# A nanobody against an anti-sigma factor antagonist

The target is an anti-sigma factor antagonist from Micromonosporaceae.

Target sequence: MTEQPATSLDRDDGTVTVRLHGEVDVLTVDEVRMALAEAIRSRPASVVVDLADLTFIDSTGLGAIVFGFQRAREADIAFALARPPAGIHRLLVLSGVLEVIKLSA

Starting nanobody (VHH), numbered sequentially along the chain: EVQLVESGGGLVQAGGSLRLSCAASGFTYDYYRTYWYRQAPGKQRVVVASIGRSGISLYSNSVKGRFTISRDNAKNTVYLQMNSLKPEDTAVYYCARNELTDEGFVDHWGQGTQVTVSS

Predicted structure:
């Protein structure tokens, strides 16, 4: 696929953390979808999407996160976002995502 | 009021090169990404390349290594340099911009420019 992945997964004690980094758009969104599907397939107690290294996400990427949330909810897996940089946090507020997906501290 | 205007399309022999331009005007929002899409006859419109304001670029596997997206901030213009063109690259190429406004994401599209690659 790409030389530098836009996602990485870390598993620790029932939590799968999906870290996004760089710029996520329609060209890389399938990598995000695959990472979330893999996280959910492993049936953890929770999935956390860590946004600390994300510099940009477009509407397609945001849709992939929401879809992952819906799949996690259907499987009774807790799902949260973590550590959005200020620009990403503004996007999450304006798009309404934080009305449905909680932001962990 | 906002506009994206493509130019630079045309007829070229296989193996040749073209450079497309996308001039943007009237835009005021600063959180956005610019894209080149293409639509081949009888097919759906698909993305081929994208570039952010920082200059970071992404490519589809079908054009990676042959196409280069770039931007000139002074001219508010995004380019697509297309090298090693193949008949399969024949399509209408569209410039698009996905930007975050006060009311959410909005997509803007140019009119398209025809690229025809003959064998």

Every structure and binding outcome here is a prediction drawn from a modeled interface, not a measurement.

## CDR2 at the target's D25

The first variant changes S to L at position 50 of the binder, in CDR2, where the serine forms a hydrogen bond with the target's D25. What follows for predicted binding is a large impairment.

The modeled complex is too uncertain to show what L50 touches. Leucine has no hydroxyl to offer a carboxylate and needs more room than serine, so lost bonding and crowding are both plausible causes. The starting sequence remains the working design.

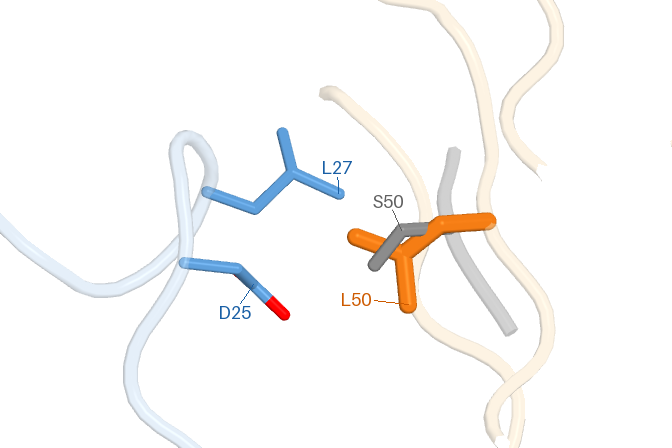
S to L at position 50, with the old side chain in gray, the new one in orange, and target residues D25 and L27 in blue. Only one of the repeated predictions is pictured each time, with dashes for its possible hydrogen bonds; a bond that most other predictions lack is treated as absent in the text.

## The aromatic residues of CDR1 and CDR3

The next edit is Y to F at position 31, in CDR1. The tyrosine rests against the target's F56 and L91 and hydrogen-bonds to the backbone of its I57. In the computational screen, this edit is predicted to weaken binding greatly.

No reliable arrangement of the complex emerges. Phenylalanine keeps the ring and lacks only the hydroxyl, which suggests that the backbone hydrogen bond matters, perhaps by holding the ring in place among its nonpolar neighbors. Y31 stays.

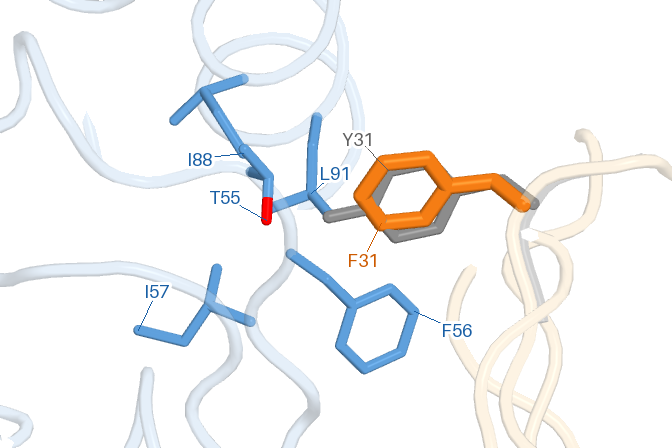
Y to F at position 31, with target residues T55, F56, I57, I88 and L91.

Another variant pairs Y to F at position 31 with Y to R at position 32. Whereas the binder's Y31 meets the target's F56, I57 and L91, its Y32 only grazes F56. The likely effect of the pair is that binding gets much weaker.

Neither new side chain can be placed with confidence. The edit at position 31 is very damaging alone, so this result says little about arginine, except that it brings no rescue. Both edits are dropped.

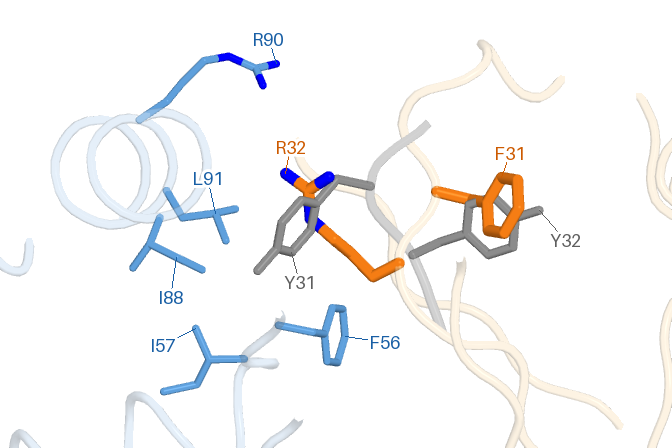
Y to F at position 31 and Y to R at position 32, with target residues F56, I57, I88, R90 and L91.

In CDR3, F to H at position 105 replaces a ring that lies against the target's D58, S59 and L91. There is reason to expect that this edit makes binding to the target far weaker.

The contacts of H105 are unresolved. Histidine is aromatic too, but it is smaller and more polar, and probably covers this surface less well. The working design keeps F105.

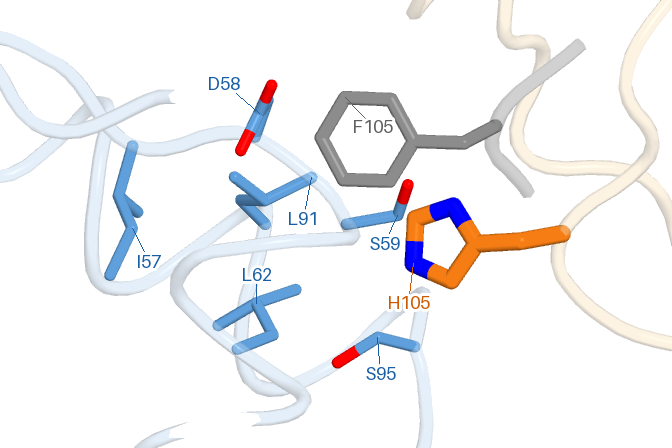
F to H at position 105, with target residues I57, D58, S59, L62, L91 and S95.

Back in CDR1, Y to I at position 32 replaces the tyrosine that lightly brushes the target's F56. The predicted effect is strongly unfavorable for binding.

The binder has no dependable placement, and so faint an original contact does not explain so large a loss. Tyrosine may support the shape of CDR1 in a way that the beta-branched isoleucine cannot. The edit is not kept.

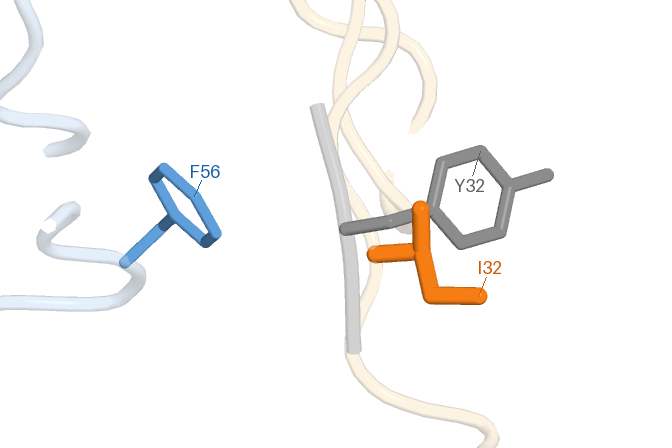
Y to I at position 32, with target residue F56.

With F to K at position 105, the ring covering the target's D58, S59 and L91 gives way to a flexible, positively charged chain. The modeled consequence for binding is severe impairment.

Lysine could in principle pair with the target's D58, but there is no trustworthy structure to support that. A nearby opposite charge appears to be a poor substitute for a broad nonpolar face, and F105 stays.

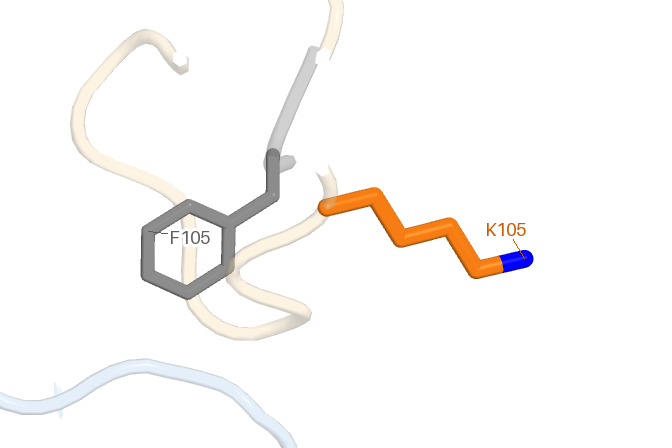
F to K at position 105, with the old binder laid onto the new pose and no target residue near enough to draw.

The edit F to N at position 105 puts a short, neutral amide in place of the same ring, beside the target's D58, S59 and L91. The screen predicts that it weakens binding sharply.

Again the geometry is uncertain, and the working design is unchanged. Histidine, lysine and asparagine differ in shape and charge, but all are more polar than phenylalanine. The simplest inference is that this site favors hydrophobic bulk, even though it has polar neighbors.

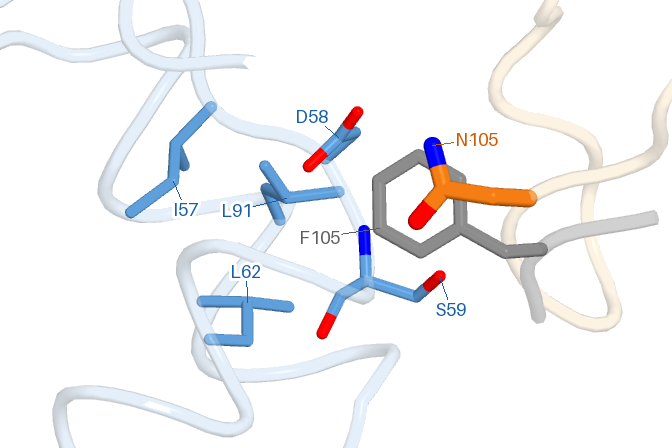
F to N at position 105, with target residues I57, D58, S59, L62 and L91.

The next variant has Y to W at position 32, enlarging the ring that skims the target's F56. Its likely effect is that binding gets weaker.

The loss is smaller than with isoleucine, although W32 cannot be positioned reliably either. An aromatic ring may preserve part of the tyrosine's role in the loop, but no modeled contact confirms this. Y32 is retained.

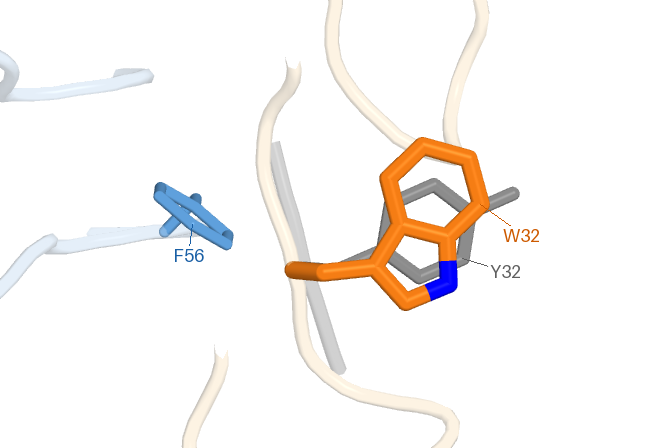
Y to W at position 32, with target residue F56.

## Along the target's acidic loop

The edit R to K at position 33 alters a CDR1 residue that forms salt bridges with the target's E23 and D25 and also leans on its F56. There is reason to expect that this makes binding stronger.

K33 keeps the salt bridges and touches the same residues, so the contacts do not explain the gain. Lysine's compact charged tip may simply fit better in these surroundings. This variant becomes the working design.

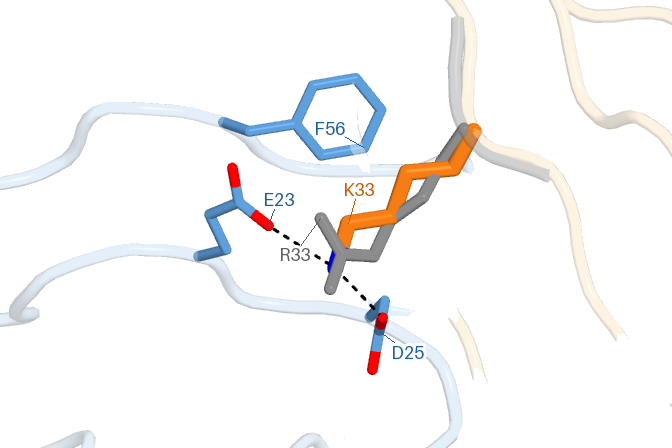
R to K at position 33, with target residues E23, D25 and F56.

In CDR2, L to H at position 58 replaces a leucine that sits against the target's L27 and T28. The computed effect is favorable for binding.

The binder's H58 preserves those contacts and adds a hydrogen bond to the target's E23. That bond is the likely benefit, since the histidine ring supplies both a surface for packing and a nitrogen able to donate a hydrogen bond. H58 joins K33 in the working design.

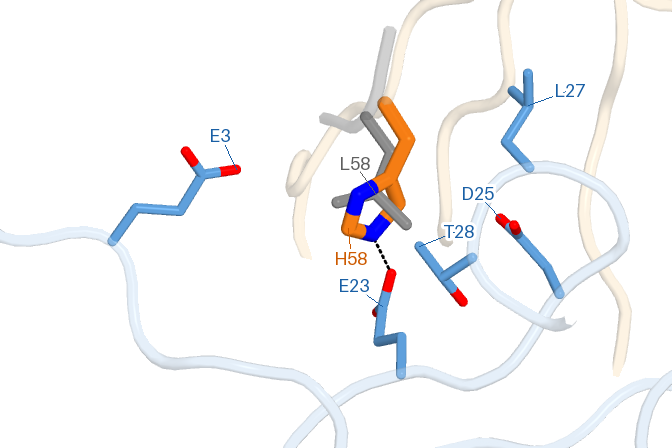
L to H at position 58, with target residues E3, E23, D25, L27 and T28.

## CDR3 at the helical leucines

The binder is next changed by L to A at position 100, where its leucine nestles against L91 and L94 on a target helix. What follows is a large predicted impairment of binding.

A100 hardly reaches the target's L91 and no longer meets L94. Elsewhere, the binder's H58 loses its hydrogen bond to the target's E23. A methyl group is probably too small to cover this hydrophobic patch, so the edit is discarded.

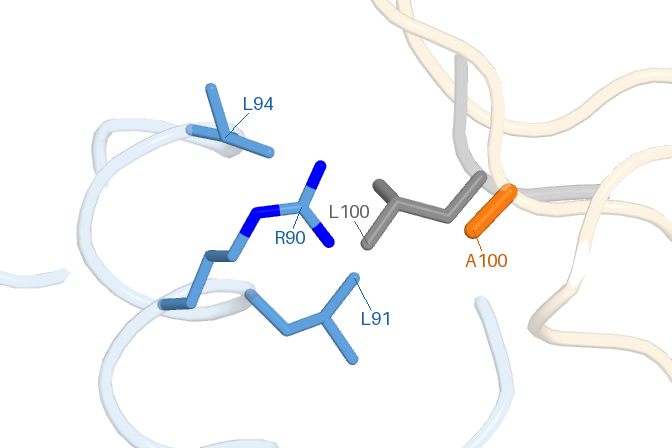
L to A at position 100, with target residues R90, L91 and L94.

## The partners of the target's D25

The edit S to L at position 50 returns, now in a binder carrying K33 and H58. The serine still hydrogen-bonds to the target's D25. In the screen, the edit is predicted to weaken binding greatly.

As before, the model cannot settle on a complex. The same result in both backgrounds supports a preference for a small, polar side chain here, and S50 stays.

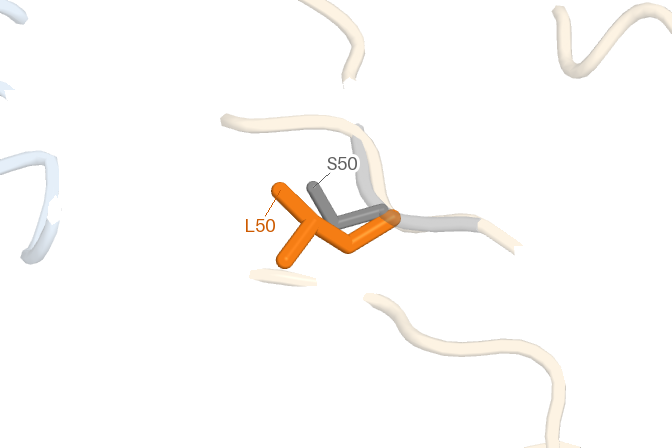
S to L at position 50, with the old binder superposed on the new pose and no target residue within drawing range.

With K to F at position 33, an aromatic ring replaces the lysine that pairs with the target's E23 and D25 and touches its F56. The likely effect is that binding gets far weaker.

No contacts can be assigned to F33 with confidence. Phenylalanine cannot form salt bridges, and covering carboxylates without a compensating charge is costly. That probably outweighs any ring contact with the target's F56. The working design keeps K33.

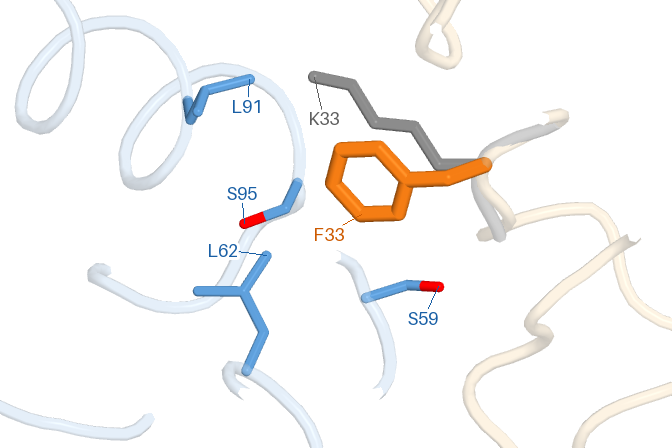
K to F at position 33, with the old binder laid onto the new pose and target residues S59, L62, L91 and S95.

## CDR3 at the target's S59, L91 and L94

One variant combines N to E at position 98 with L to F at position 100. The asparagine hydrogen-bonds to both the backbone and the side chain of the target's S59, while the leucine contacts the target's L91 and L94. There is reason to expect that the pair makes binding stronger.

E98 keeps the bonds to S59, although it brings a negative charge close to the target's D58. F100 lies against the same helical leucines, and the binder's H58 loses its bond to the target's E23. The larger ring may cover the patch better, or glutamate may accept hydrogen bonds more strongly, but neither edit is tested alone and neither can take the credit. Both enter the working design.

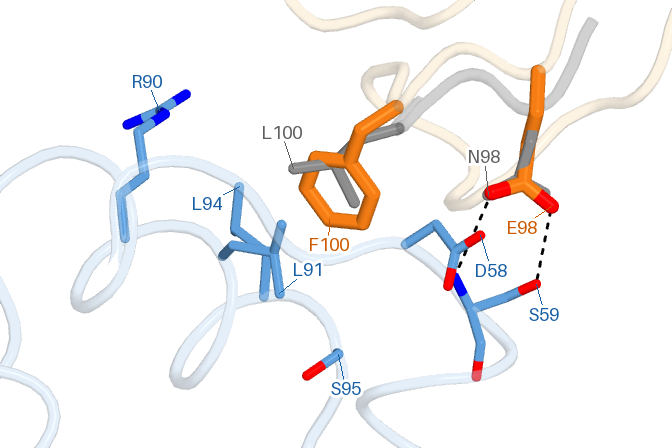
N to E at position 98 and L to F at position 100, with target residues D58, S59, R90, L91, L94 and S95.

## Around the target's E23

The edit K to R at position 33 restores the starting residue. The lysine it replaces forms salt bridges with the target's E23 and D25 and rests on its F56. The predicted effect is favorable for binding.

R33 keeps the salt bridges and the F56 contact, and the binder's H58 gains a hydrogen bond to the backbone of the target's E23. Lysine is preferred in the starting background, so neither residue is better in itself. The intervening edits may shift the fit enough to favor arginine, which is carried forward.

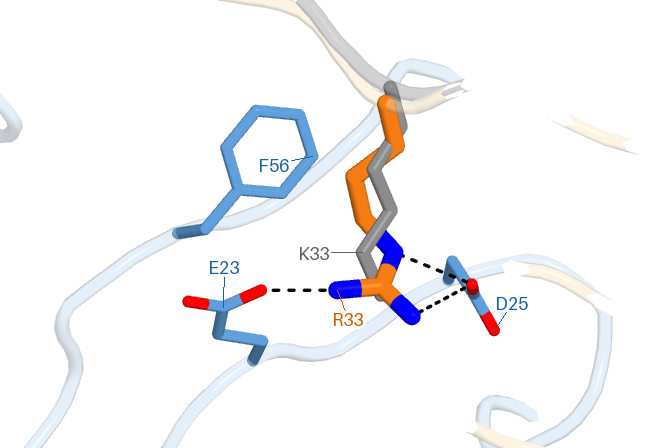
K to R at position 33, with target residues E23, D25 and F56.

The edit H to L at position 58 is also a reversion. The histidine touches the target's L27 and T28 and bonds to the backbone of its E23. What follows for modeled binding is impairment.

L58 keeps the packing but cannot make the hydrogen bond, and a new contact between the binder's F100 and the target's S95 evidently does not compensate. Histidine is favored in both directions of this exchange, plausibly because of that bond, and it stays.

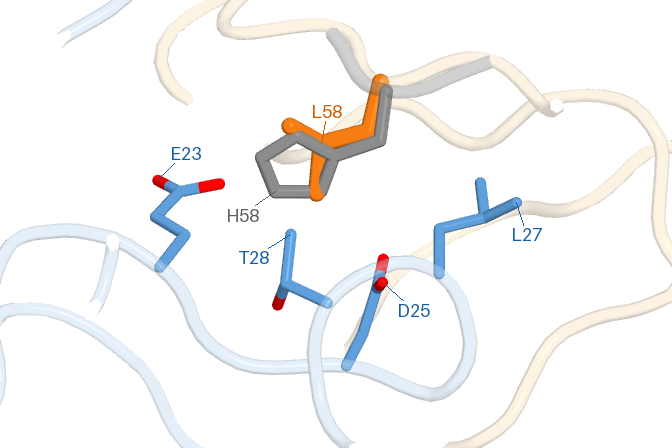
H to L at position 58, with target residues E23, D25, L27 and T28.

In CDR2, G to L at position 52 adds a side chain where glycine makes only glancing contact with the target's E23. The screen predicts much weaker binding.

L52 presses against the target's E23 and F56, but the binder's S54 and H58 both lose their hydrogen bonds to E23. The added bulk probably displaces the polar partners around this glutamate, at a cost that the extra packing cannot repay. G52 is retained.

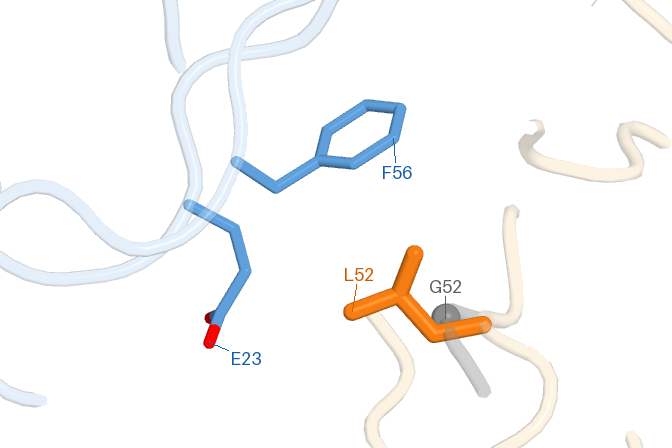
G to L at position 52, with target residues E23 and F56.

## The whole interface

The best design overall carries L to H at position 58, N to E at position 98 and L to F at position 100, with arginine back at position 33. It is predicted to bind far better than the start, and its interface is modeled with confidence.

Final sequence: EVQLVESGGGLVQAGGSLRLSCAASGFTYDYYRTYWYRQAPGKQRVVVASIGRSGISHYSNSVKGRFTISRDNAKNTVYLQMNSLKPEDTAVYYCAREEFTDEGFVDHWGQGTQVTVSS

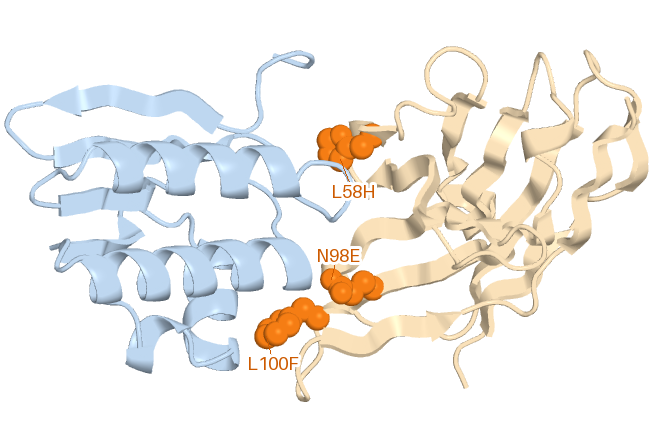
The whole final complex, with the target in pale blue, the binder in pale orange, and side chains that differ from the start as orange spheres.

At the target's acidic loop, the predictions favor a positive charge at binder position 33, with the choice of arginine or lysine depending on the rest of the binder. Around it they favor a small hydroxyl side chain at 50, glycine at 52 and histidine at 58. The binder's Y35, V47, S54 and I56 also contact this loop, but no variant tests them.

Across the target's F56 and the neighboring helices, the predictions favor binder aromatics: tyrosine at 31, with its backbone hydrogen bond, and phenylalanine at 105. Position 100 calls for a large hydrophobic residue, with phenylalanine supported only in combination with E98. Tyrosine is also preferred at 32, despite its slight contact.

The changes to avoid, by these predictions, are polar replacements at 105, a much smaller side chain at 100, loss of the hydroxyl at 31, and nonpolar bulk at 33, 50 or 52, where the target's E23 and D25 appear to need charged or hydrogen-bonding partners.